User: The target is the Holliday junction branch migration subunit RuvA from a Marinimicrobia bacterium: MIESIKGILNKKDPTLAIIDVGGIRLGVNITLSTYEKLGDIDASIELLTYLNVREDIMELYGFFDSSERYLFKQLTSVNGIGPKSALNILSGTSPNSFKKNIINGDIGSLTSIPGIGTKTAKRIIIELKDKFIDGGETVDLGFQLDSNEKDTIDDVVKVLLSLGYNRNLIDKAVSKIATKEVLKDDLENIIKMTLKKL

The starting binder is this nanobody: QVQLVESGGGLVQAGGSLRLSCTASGYGFRILLMAWYRQAPGKERELVAAIFFLGGTNYADSVKGRFTISRDNTKNTVSLQMDSLKPEDTAVYYCNALALPKGRRRLYDFWGQGTQVTVSS

Predicted complex (target, then binder):
């Protein structure tokens, strides 16, 4: 219903911002990450929002970027995870770290967040793991990849999957050969080098 | 654009043979892999066989030992020899090519229109 709000920051706390929108002062629940990006009191800001409406409550949740709002929506879709719990989880980790921990089944990283027990952490992993795997799994090479390097690895994987190799074996082989220099080579040569490690 | 033209489909009795052919035409592309896929009514499209430009091949378990993929690098033609055909092999067969355009770093998929193979019992 409400996509975003733009206004003047009247007050801020690590969990709440009050934003003046044309004379209407809106209380917006926020993550720690969003709080750190808000800027000074009286500055103009814009937040992406999620409106939670229940019989006796209307609550507005605010996010600095769409990645954070997406993860919030995914977390609240998990049975037993409410909006406040979802904010707490997102305040304890970055979006990229959160996705990686879910894909890897890292219960310990989730339970380190106050209020998140082992049962809840397992439920989050079970319900969200496949969503995040399909949404952009990449090989972990221990260095930052740009978009061209990611595209190159995706194309190598695509060819080798078509040749019948197992994804785990492909990832291991890519890890053995991939460097910033190798990933600049012609796609044909990268595939040849990867095949030698299979 | 790469154009893929399939031929060789048809009706055959169980135990018989067919040879499918697919020719890739176009310029400004290097074809790294050619493959055959099939789709039976009500089923998802599945890989049947693939051949890499350096000669490596892959076959679905259901066709190993009965089907042979081969290519003619000079004509960019891929063939699928299908022997000992079974009614379960009845499907539309699609040619696929993974190709790299000149001056580009991304693979593109190209697909033929498909050719019907029907195996009667």
């Amino acid at each position: 219903m409400i996509e975003s709000i733009k206004g003047i920051l009247n007050k801020k706390d690590p969990t709440l911002a009050i934003i003046d929108v044309g004379g209407i002062r809106l209380g917006v629940n926020i993550t720690l990450s969003t709080y750190e990006k808000l800027g000074d009191i009286d500055a103009s800001i814009e937040l992406l929002t999620y409106l939670n409406v229940r019989e006796d409550i209307m609550e507005l949740y605010g996010f600095f970027d769409s990645s954070e709002r997406y993860l919030f929506k995914q977390l609240t879709s998990v049975n037993g995870i409410g909006p406040k719990s979802a904010l707490n989880i997102l305040s304890g980790t970055s979006p990229n770290s959160f996705k990686k921990n879910i894909i890897n089944g890292d219960i310990g990283s989730l339970t380190s967040i106050p209020g998140i027990g082992t049962k809840t952490a397992k439920r989050i992993i079970i319900e969200l793991k496949d969503k995040f795997i399909d949404g952009g799994e990449t090989v972990d090479l221990g260095f930052q990849l740009d978009s061209n390097e990611k595209d190159t690895i995706d194309d190598v994987v695509k060819v080798l999957l078509s040749l019948g190799y197992n994804r785990n074996l492909i990832d291991k082989a890519v890890s053995k050969i991939a460097t910033k220099e190798v990933l600049k080579d012609d796609l044909e040569n990268i595939i040849k080098m990867t095949l030698k490690k299979l | 654009q790469v154009q893929l033209v399939e031929s060789g489909g048809g009706l055959v009795q169980a135990g018989g043979s067919l040879r499918l052919s697919c020719t890739a035409s176009g310029y400004g592309f290097r074809i790294l892999l050619m493959a055959w896929y099939r789709q039976a009514p009500g089923k998802e499209r599945e890989l049947v066989a693939a051949i890499f430009f350096l000669g490596g091949t892959n076959y679905a378990d259901s066709v190993k030992g009965r089907f042979t993929i081969s290519r003619d690098n000079t004509k960019n033609t891929v063939s699928l020899q299908m022997d000992s055909l079974k009614p379960e092999d009845t499907a539309v067969y699609y040619c696929n090519a993974l190709a790299l355009p000149k001056g580009r770093r991304r693979l593109y998929d190209f697909w033929g229109q498909g050719t019907q193979v029907t195996v009667s019992s």

Where does it sit?

Advisor: It covers a mostly helical patch where the target's hydrophobic Val159, Leu163, Leu187, Ile191 and Leu195 lie among charged residues, including Asp151, Asp155, Lys158, Glu188 and Lys192. Numbering is sequential along each chain, rather than by an antibody scheme. All structures and binding outcomes here are computed, not measured.

User: Binder Leu98, in CDR3, rests against target Lys158. What does Leu98Val do?

Advisor: The variant is predicted to bind worse than the starting design, which remains the incumbent. No reliable pose emerges, though the shorter, branched valine may reach Lys158 poorly.

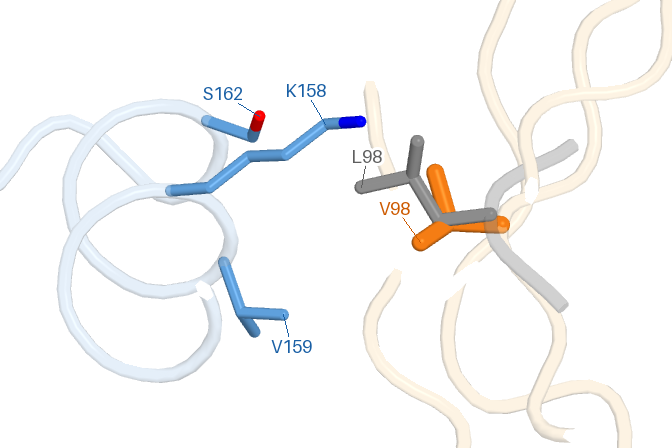
Leu98Val near target Lys158, Val159 and Ser162, with the old side chain gray, the new one orange and target residues blue. The close-ups each come from a single predicted structure, whose polar contacts are dashed; only those that persist from model to model count as bonds in the text.

User: And Leu100Phe, where CDR3 meets target Leu187?

Advisor: It is far less likely to bind, by the model, and is dropped. Its placement is uncertain; the ring may be too bulky here.

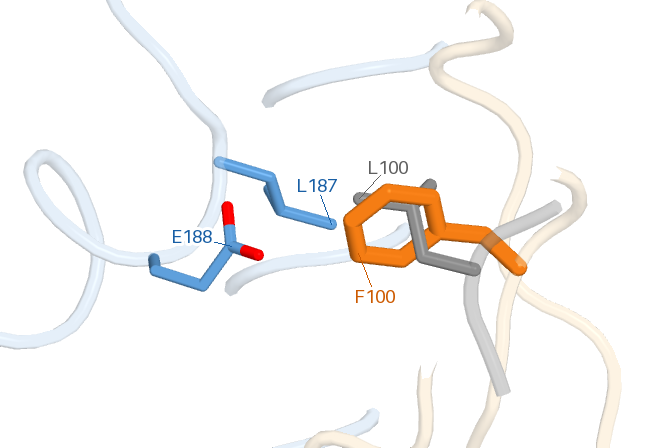
Leu100Phe near target Leu187 and Glu188.

User: What about Arg30Lys, Phe53His, Leu107Arg and Asp109Ser together? Arg30 and Phe53 contact target Glu188, Leu107 touches Asp155 and Leu187, and Asp109 pairs with Lys158.

Advisor: Predicted binding is far worse, so the incumbent stays. The model cannot settle on a pose. Salt bridges and hydrophobic packing change at once, and no single replacement can be blamed.

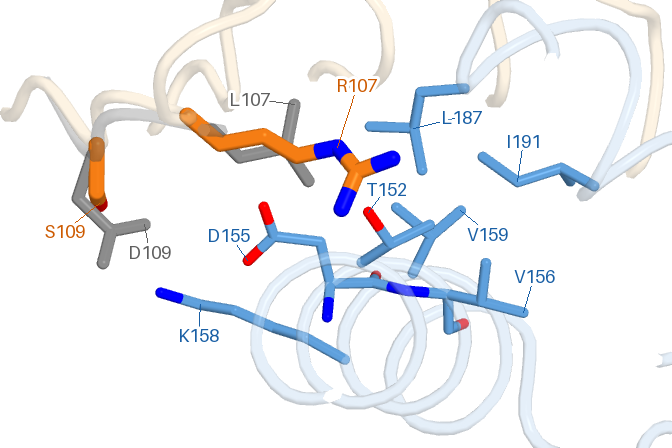
Leu107Arg and Asp109Ser laid onto the earlier pose, near target Asp155, Lys158 and Leu187.

User: Binder Arg105 hydrogen-bonds to the backbone of target Leu183 and Lys184. How does Arg105Leu fare?

Advisor: It is inferior by the score and is set aside. Leucine only grazes target Asn148 and Asp155, and binder Asn58 loses target Gly164. This spot may prefer a long, positively charged side chain.

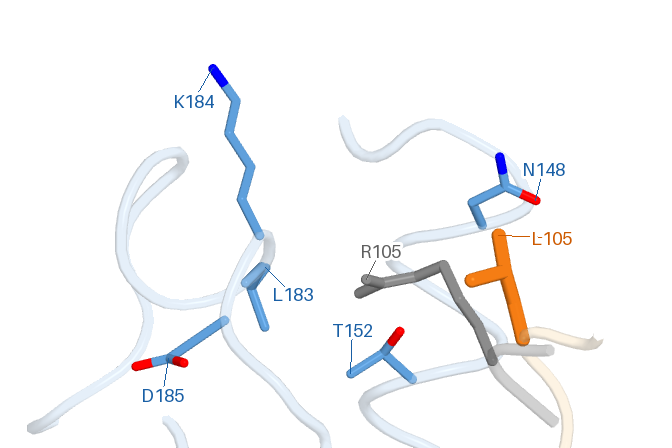
Arg105Leu near target Asn148, Leu183 and Lys184.

User: Gly56, in CDR2, hardly reaches target Leu163. What happens with Gly56Asn?

Advisor: This variant is predicted to bind more tightly and becomes the incumbent. Asparagine settles against Leu163, probably covering hydrophobic surface that glycine leaves open.

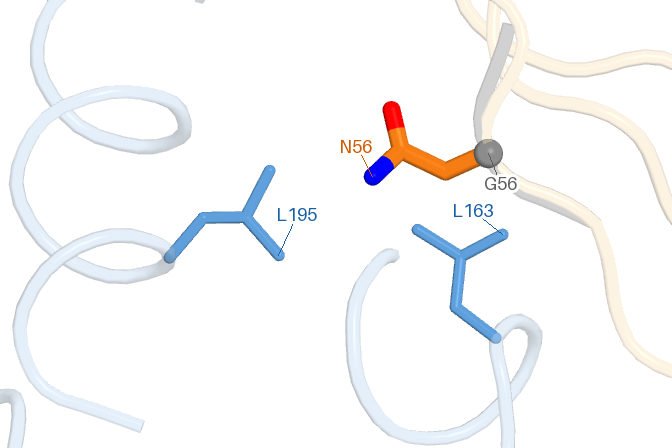
Gly56Asn near target Leu163 and Leu195, with the old binder laid onto the new pose.

User: How about Leu33Arg, Phe53Ile, Thr57Ile and Leu107Tyr together? Leu33 contacts target Ser162 and Leu163, Phe53 meets Glu188, Thr57 brushes Leu163, and Leu107 touches Asp155 and Leu187.

Advisor: The combination is predicted to bind far worse and is discarded. With no dependable pose and all three CDRs altered, the cause is unclear.

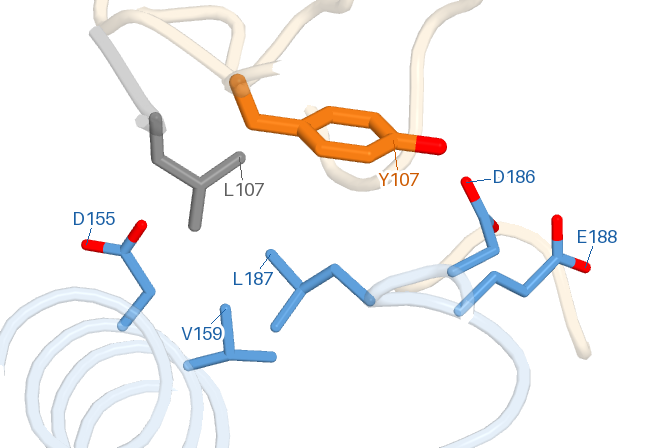
Leu107Tyr near target Asp155, Val159 and Leu187.

User: What does Phe53Trp do, at the binder's contact with target Glu188?

Advisor: The score is about level, so phenylalanine stays. Tryptophan only skims Glu188 and Lys192, suggesting the larger ring finds little extra to grip.

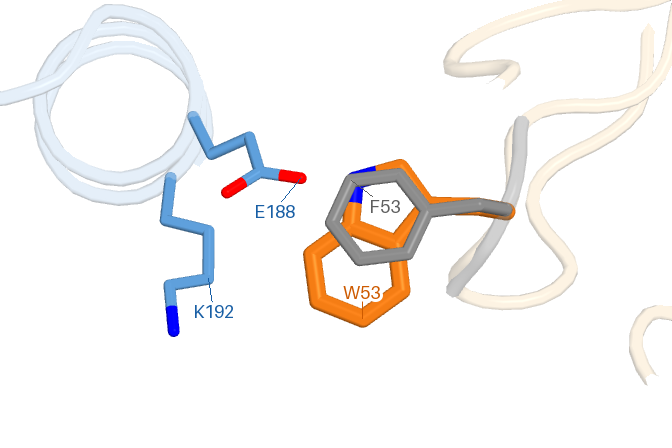
Phe53Trp near target Glu188 and Lys192.

User: And Leu33Arg alone, where CDR1 lies against target Ser162 and Leu163?

Advisor: It is predicted to bind more weakly and is not kept, though the drop is smaller than in the combination. Arginine hydrogen-bonds to Ser162, and binder Arg30 gains a salt bridge with target Asp186. However, positions 33 and 56 both lose Leu163, which probably costs more.

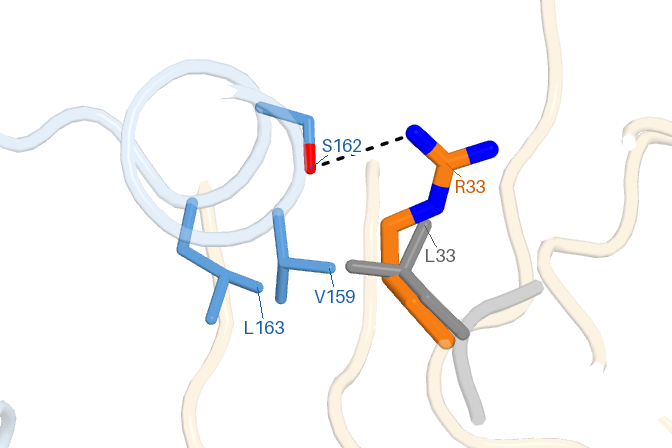
Leu33Arg near target Val159, Ser162 and Leu163.

User: In the incumbent, Leu100 only brushes target Leu187. What of Leu100Val?

Advisor: It is superior by the score and is carried forward. Valine's own contact is just as faint, but binder Arg105 now packs against target Lys184, and binder Leu107 against Lys158 and Val159. A smaller side chain may let CDR3 settle closer, which fits the phenylalanine result.

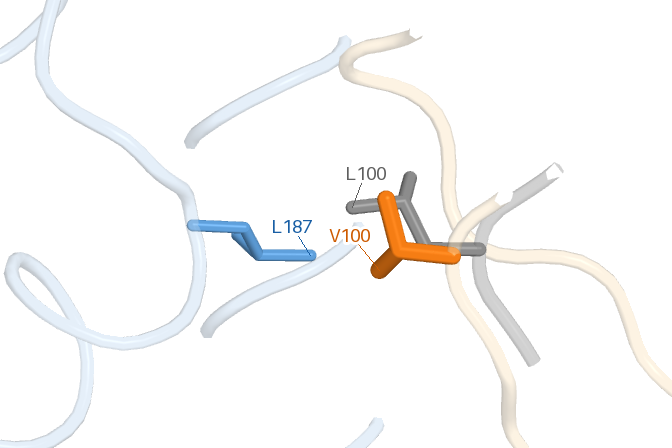
Leu100Val near target Leu187.

User: What about Phe52Leu, Lys102Arg, Arg104Ser and Asp109Glu together? Phe52 lies against target Val159, Leu163, Ile191 and Leu195, Asp109 pairs with Lys158, and the other two make no lasting contact.

Advisor: The variant is predicted to bind better, and all four replacements enter the incumbent. Glu109 keeps the salt bridge and adds packing against Lys158. Leu52 retains only Leu163, positions 102 and 104 stay clear of the target, and binder Asn58 loses Gly164. Glutamate's reach might help, but no replacement is isolated, and the contacts do not clearly explain the gain.

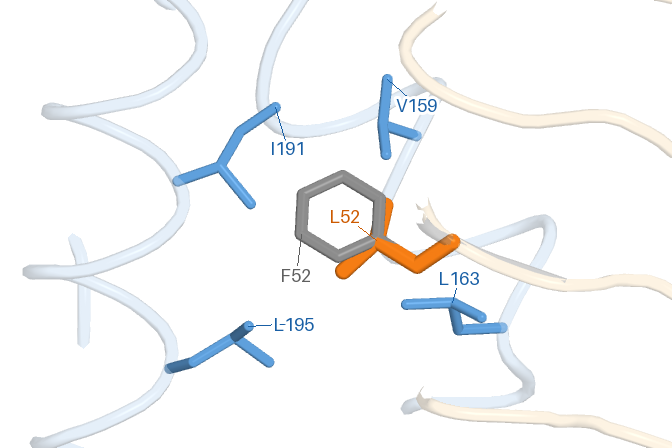
Phe52Leu near target Val159, Leu163, Ile191 and Leu195, with the old binder laid onto the new pose.

User: Binder Leu107 touches target Asp155, Lys158, Val159 and Leu187, and its backbone hydrogen-bonds to Asp155. And Leu107Ile?

Advisor: Predicted binding is essentially unchanged, and leucine remains. Isoleucine loses Val159 and Leu187 but keeps the rest, while binder Arg106 gains packing on Asp155, perhaps compensating.

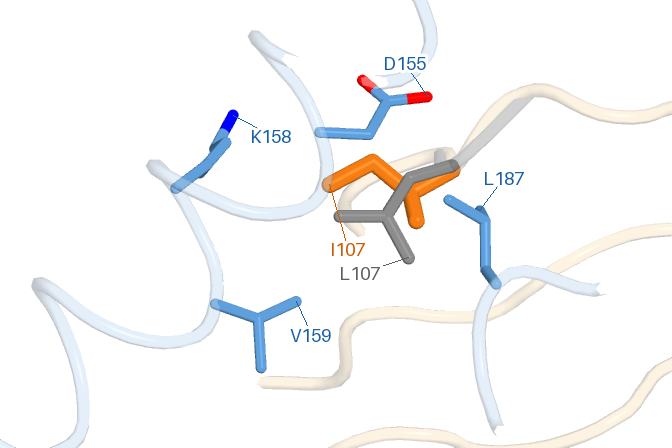
Leu107Ile near target Asp155, Lys158, Val159 and Leu187.

User: Arg105 now hydrogen-bonds to the target backbone from Leu183 to Asp185 and leans on Lys184. What does Arg105Lys do?

Advisor: It is about as likely to bind, by the model, so the incumbent stands. Lysine loses those bonds and merely grazes target Asp155 and Leu187. Given the leucine result, positive charge near this acidic surface may matter more than the bonds themselves.

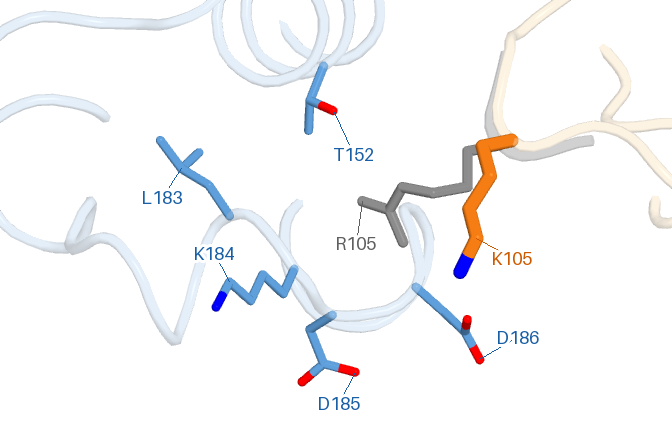
Arg105Lys near target Leu183, Lys184 and Asp185.

User: And Leu54Ile, where CDR2 rests on target Lys192?

Advisor: The score hardly moves, and Leu54 stays. Isoleucine keeps the contact, and binder Phe53 also reaches Lys192. Either isomer seems to suit the lysine's hydrocarbon stem.

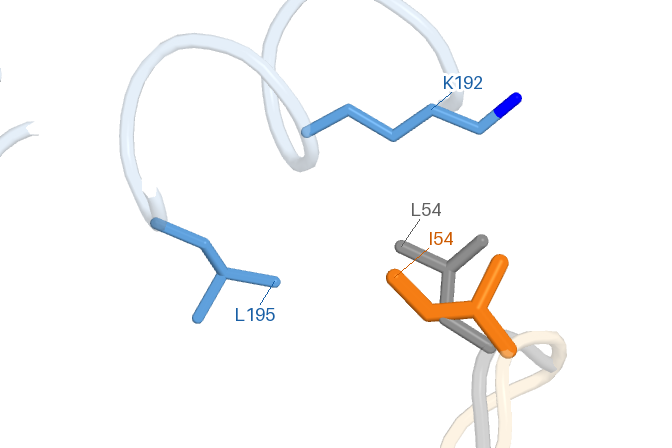
Leu54Ile near target Lys192 and Leu195, with the old binder laid onto the new pose.

User: Binder Leu32 sits against target Leu187 and Glu188. How does Leu32His fare?

Advisor: The model makes it less likely to bind, so it is dropped. Histidine keeps both contacts and adds Ile191. Yet binder Arg30 loses packing on Glu188, and Asn58 and Arg105 lose hydrogen bonds to target Ser162 and Leu183, respectively. The polar ring may shift the binder's seating.

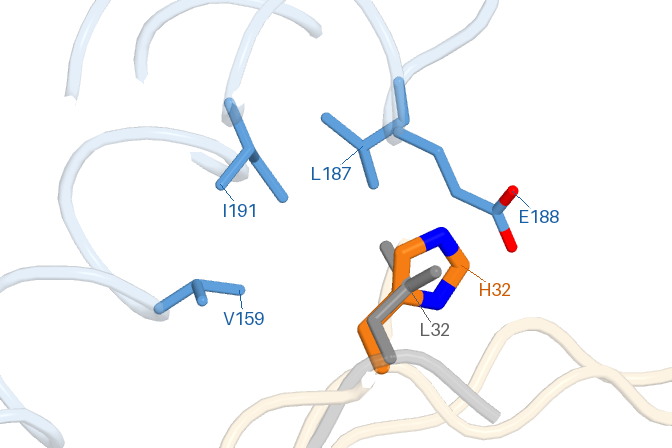
Leu32His near target Val159, Leu187, Glu188 and Ile191.

User: Leu98 now touches target Lys158 and Val159. What about Leu98Tyr?

Advisor: It is predicted to bind about equally and is not adopted. Tyrosine only skims those residues and Ser162. Binder Leu107 loses its packing on Lys158, Glu109 loses its salt bridge, and Arg106 brings a like charge near that lysine. The contacts do not explain the steady outcome.

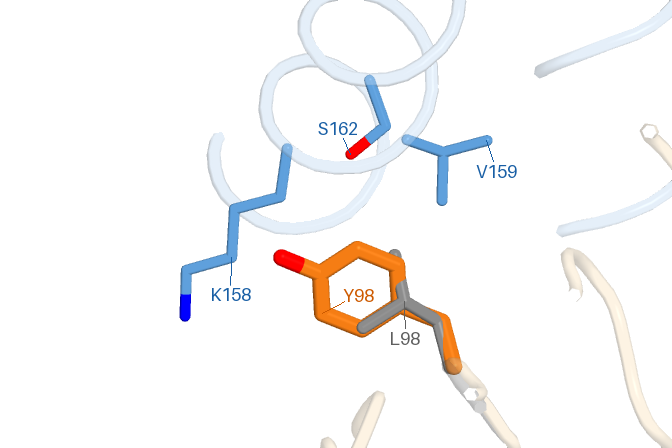
Leu98Tyr near target Lys158, Val159 and Ser162.

User: And Leu98Glu, at the same contacts?

Advisor: Again the score is similar, leaving the incumbent in place. Glutamate packs against Lys158 and trades Val159 for a hydrogen bond to target Ser162. The position seems to tolerate varied side chains longer than valine, although valine's result comes from an earlier design.

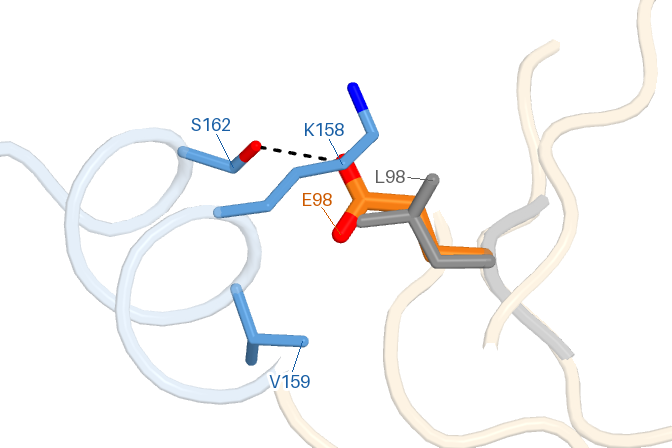
Leu98Glu near target Lys158, Val159 and Ser162.

User: What does Leu33Asn do, in place of leucine's packing on target Ser162 and Leu163?

Advisor: Predicted binding is weaker, so leucine stays. Asparagine hydrogen-bonds to Ser162 but gives up the packing, while binder Asn56 loses Leu163 and Asn58 loses its bond to Ser162. As with arginine, a polar contact seems a poor trade for covering Leu163.

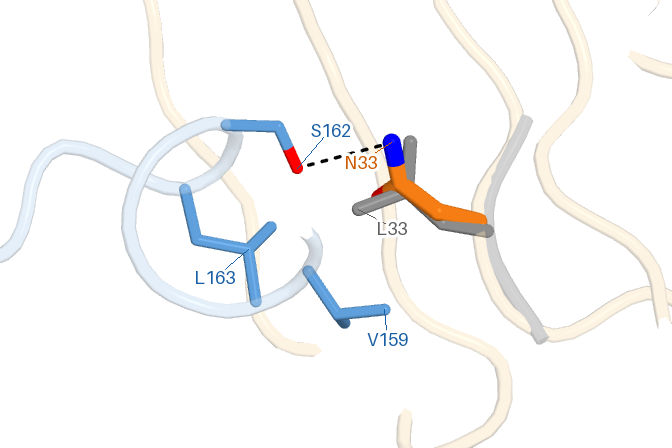
Leu33Asn near target Val159, Ser162 and Leu163.

User: Which design is best overall?

Advisor: The incumbent carrying Phe52Leu, Gly56Asn, Leu100Val, Lys102Arg, Arg104Ser and Asp109Glu is predicted to bind far better than the start, with a confidently modeled interface. Its sequence is: QVQLVESGGGLVQAGGSLRLSCTASGYGFRILLMAWYRQAPGKERELVAAILFLGNTNYADSVKGRFTISRDNTKNTVSLQMDSLKPEDTAVYYCNALAVPRGSRRLYEFWGQGTQVTVSS

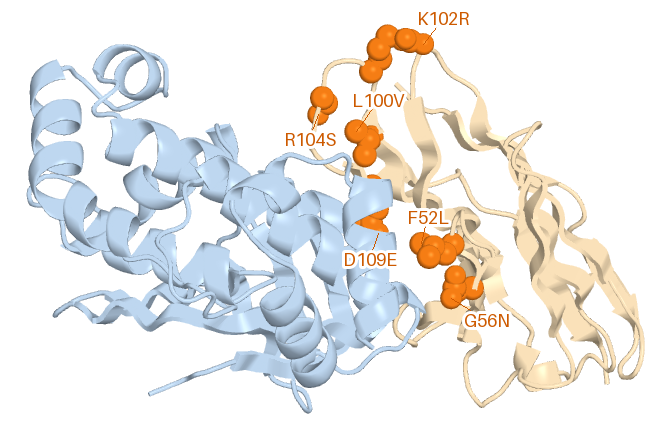
The final complex, with the target pale blue, the binder pale orange and side chains that differ from the start as orange spheres.

User: What does this target want from a binder?

Advisor: The predictions favor covering target Leu163, here with binder Leu33, Leu52, Asn56 and Asn58. Hydrophobic side chains suit Leu32 and Leu107 at target Leu187, Phe53 at Glu188 and Ile191, and Leu54 at Lys192.

Around that packing, the favored design matches charges: binder Arg30 with target Glu188, Arg106 with Asp151 and Asp155, and Glu109 with Lys158, though no variant isolates these pairs. Position 105 appears to want arginine or lysine, position 100 a small residue like valine, and position 98 something longer.

The predictions argue against polar replacements at 32 and 33, phenylalanine at 100, leucine at 105 and valine at 98. A new contact or hydrogen bond seems of little use when it displaces those around it.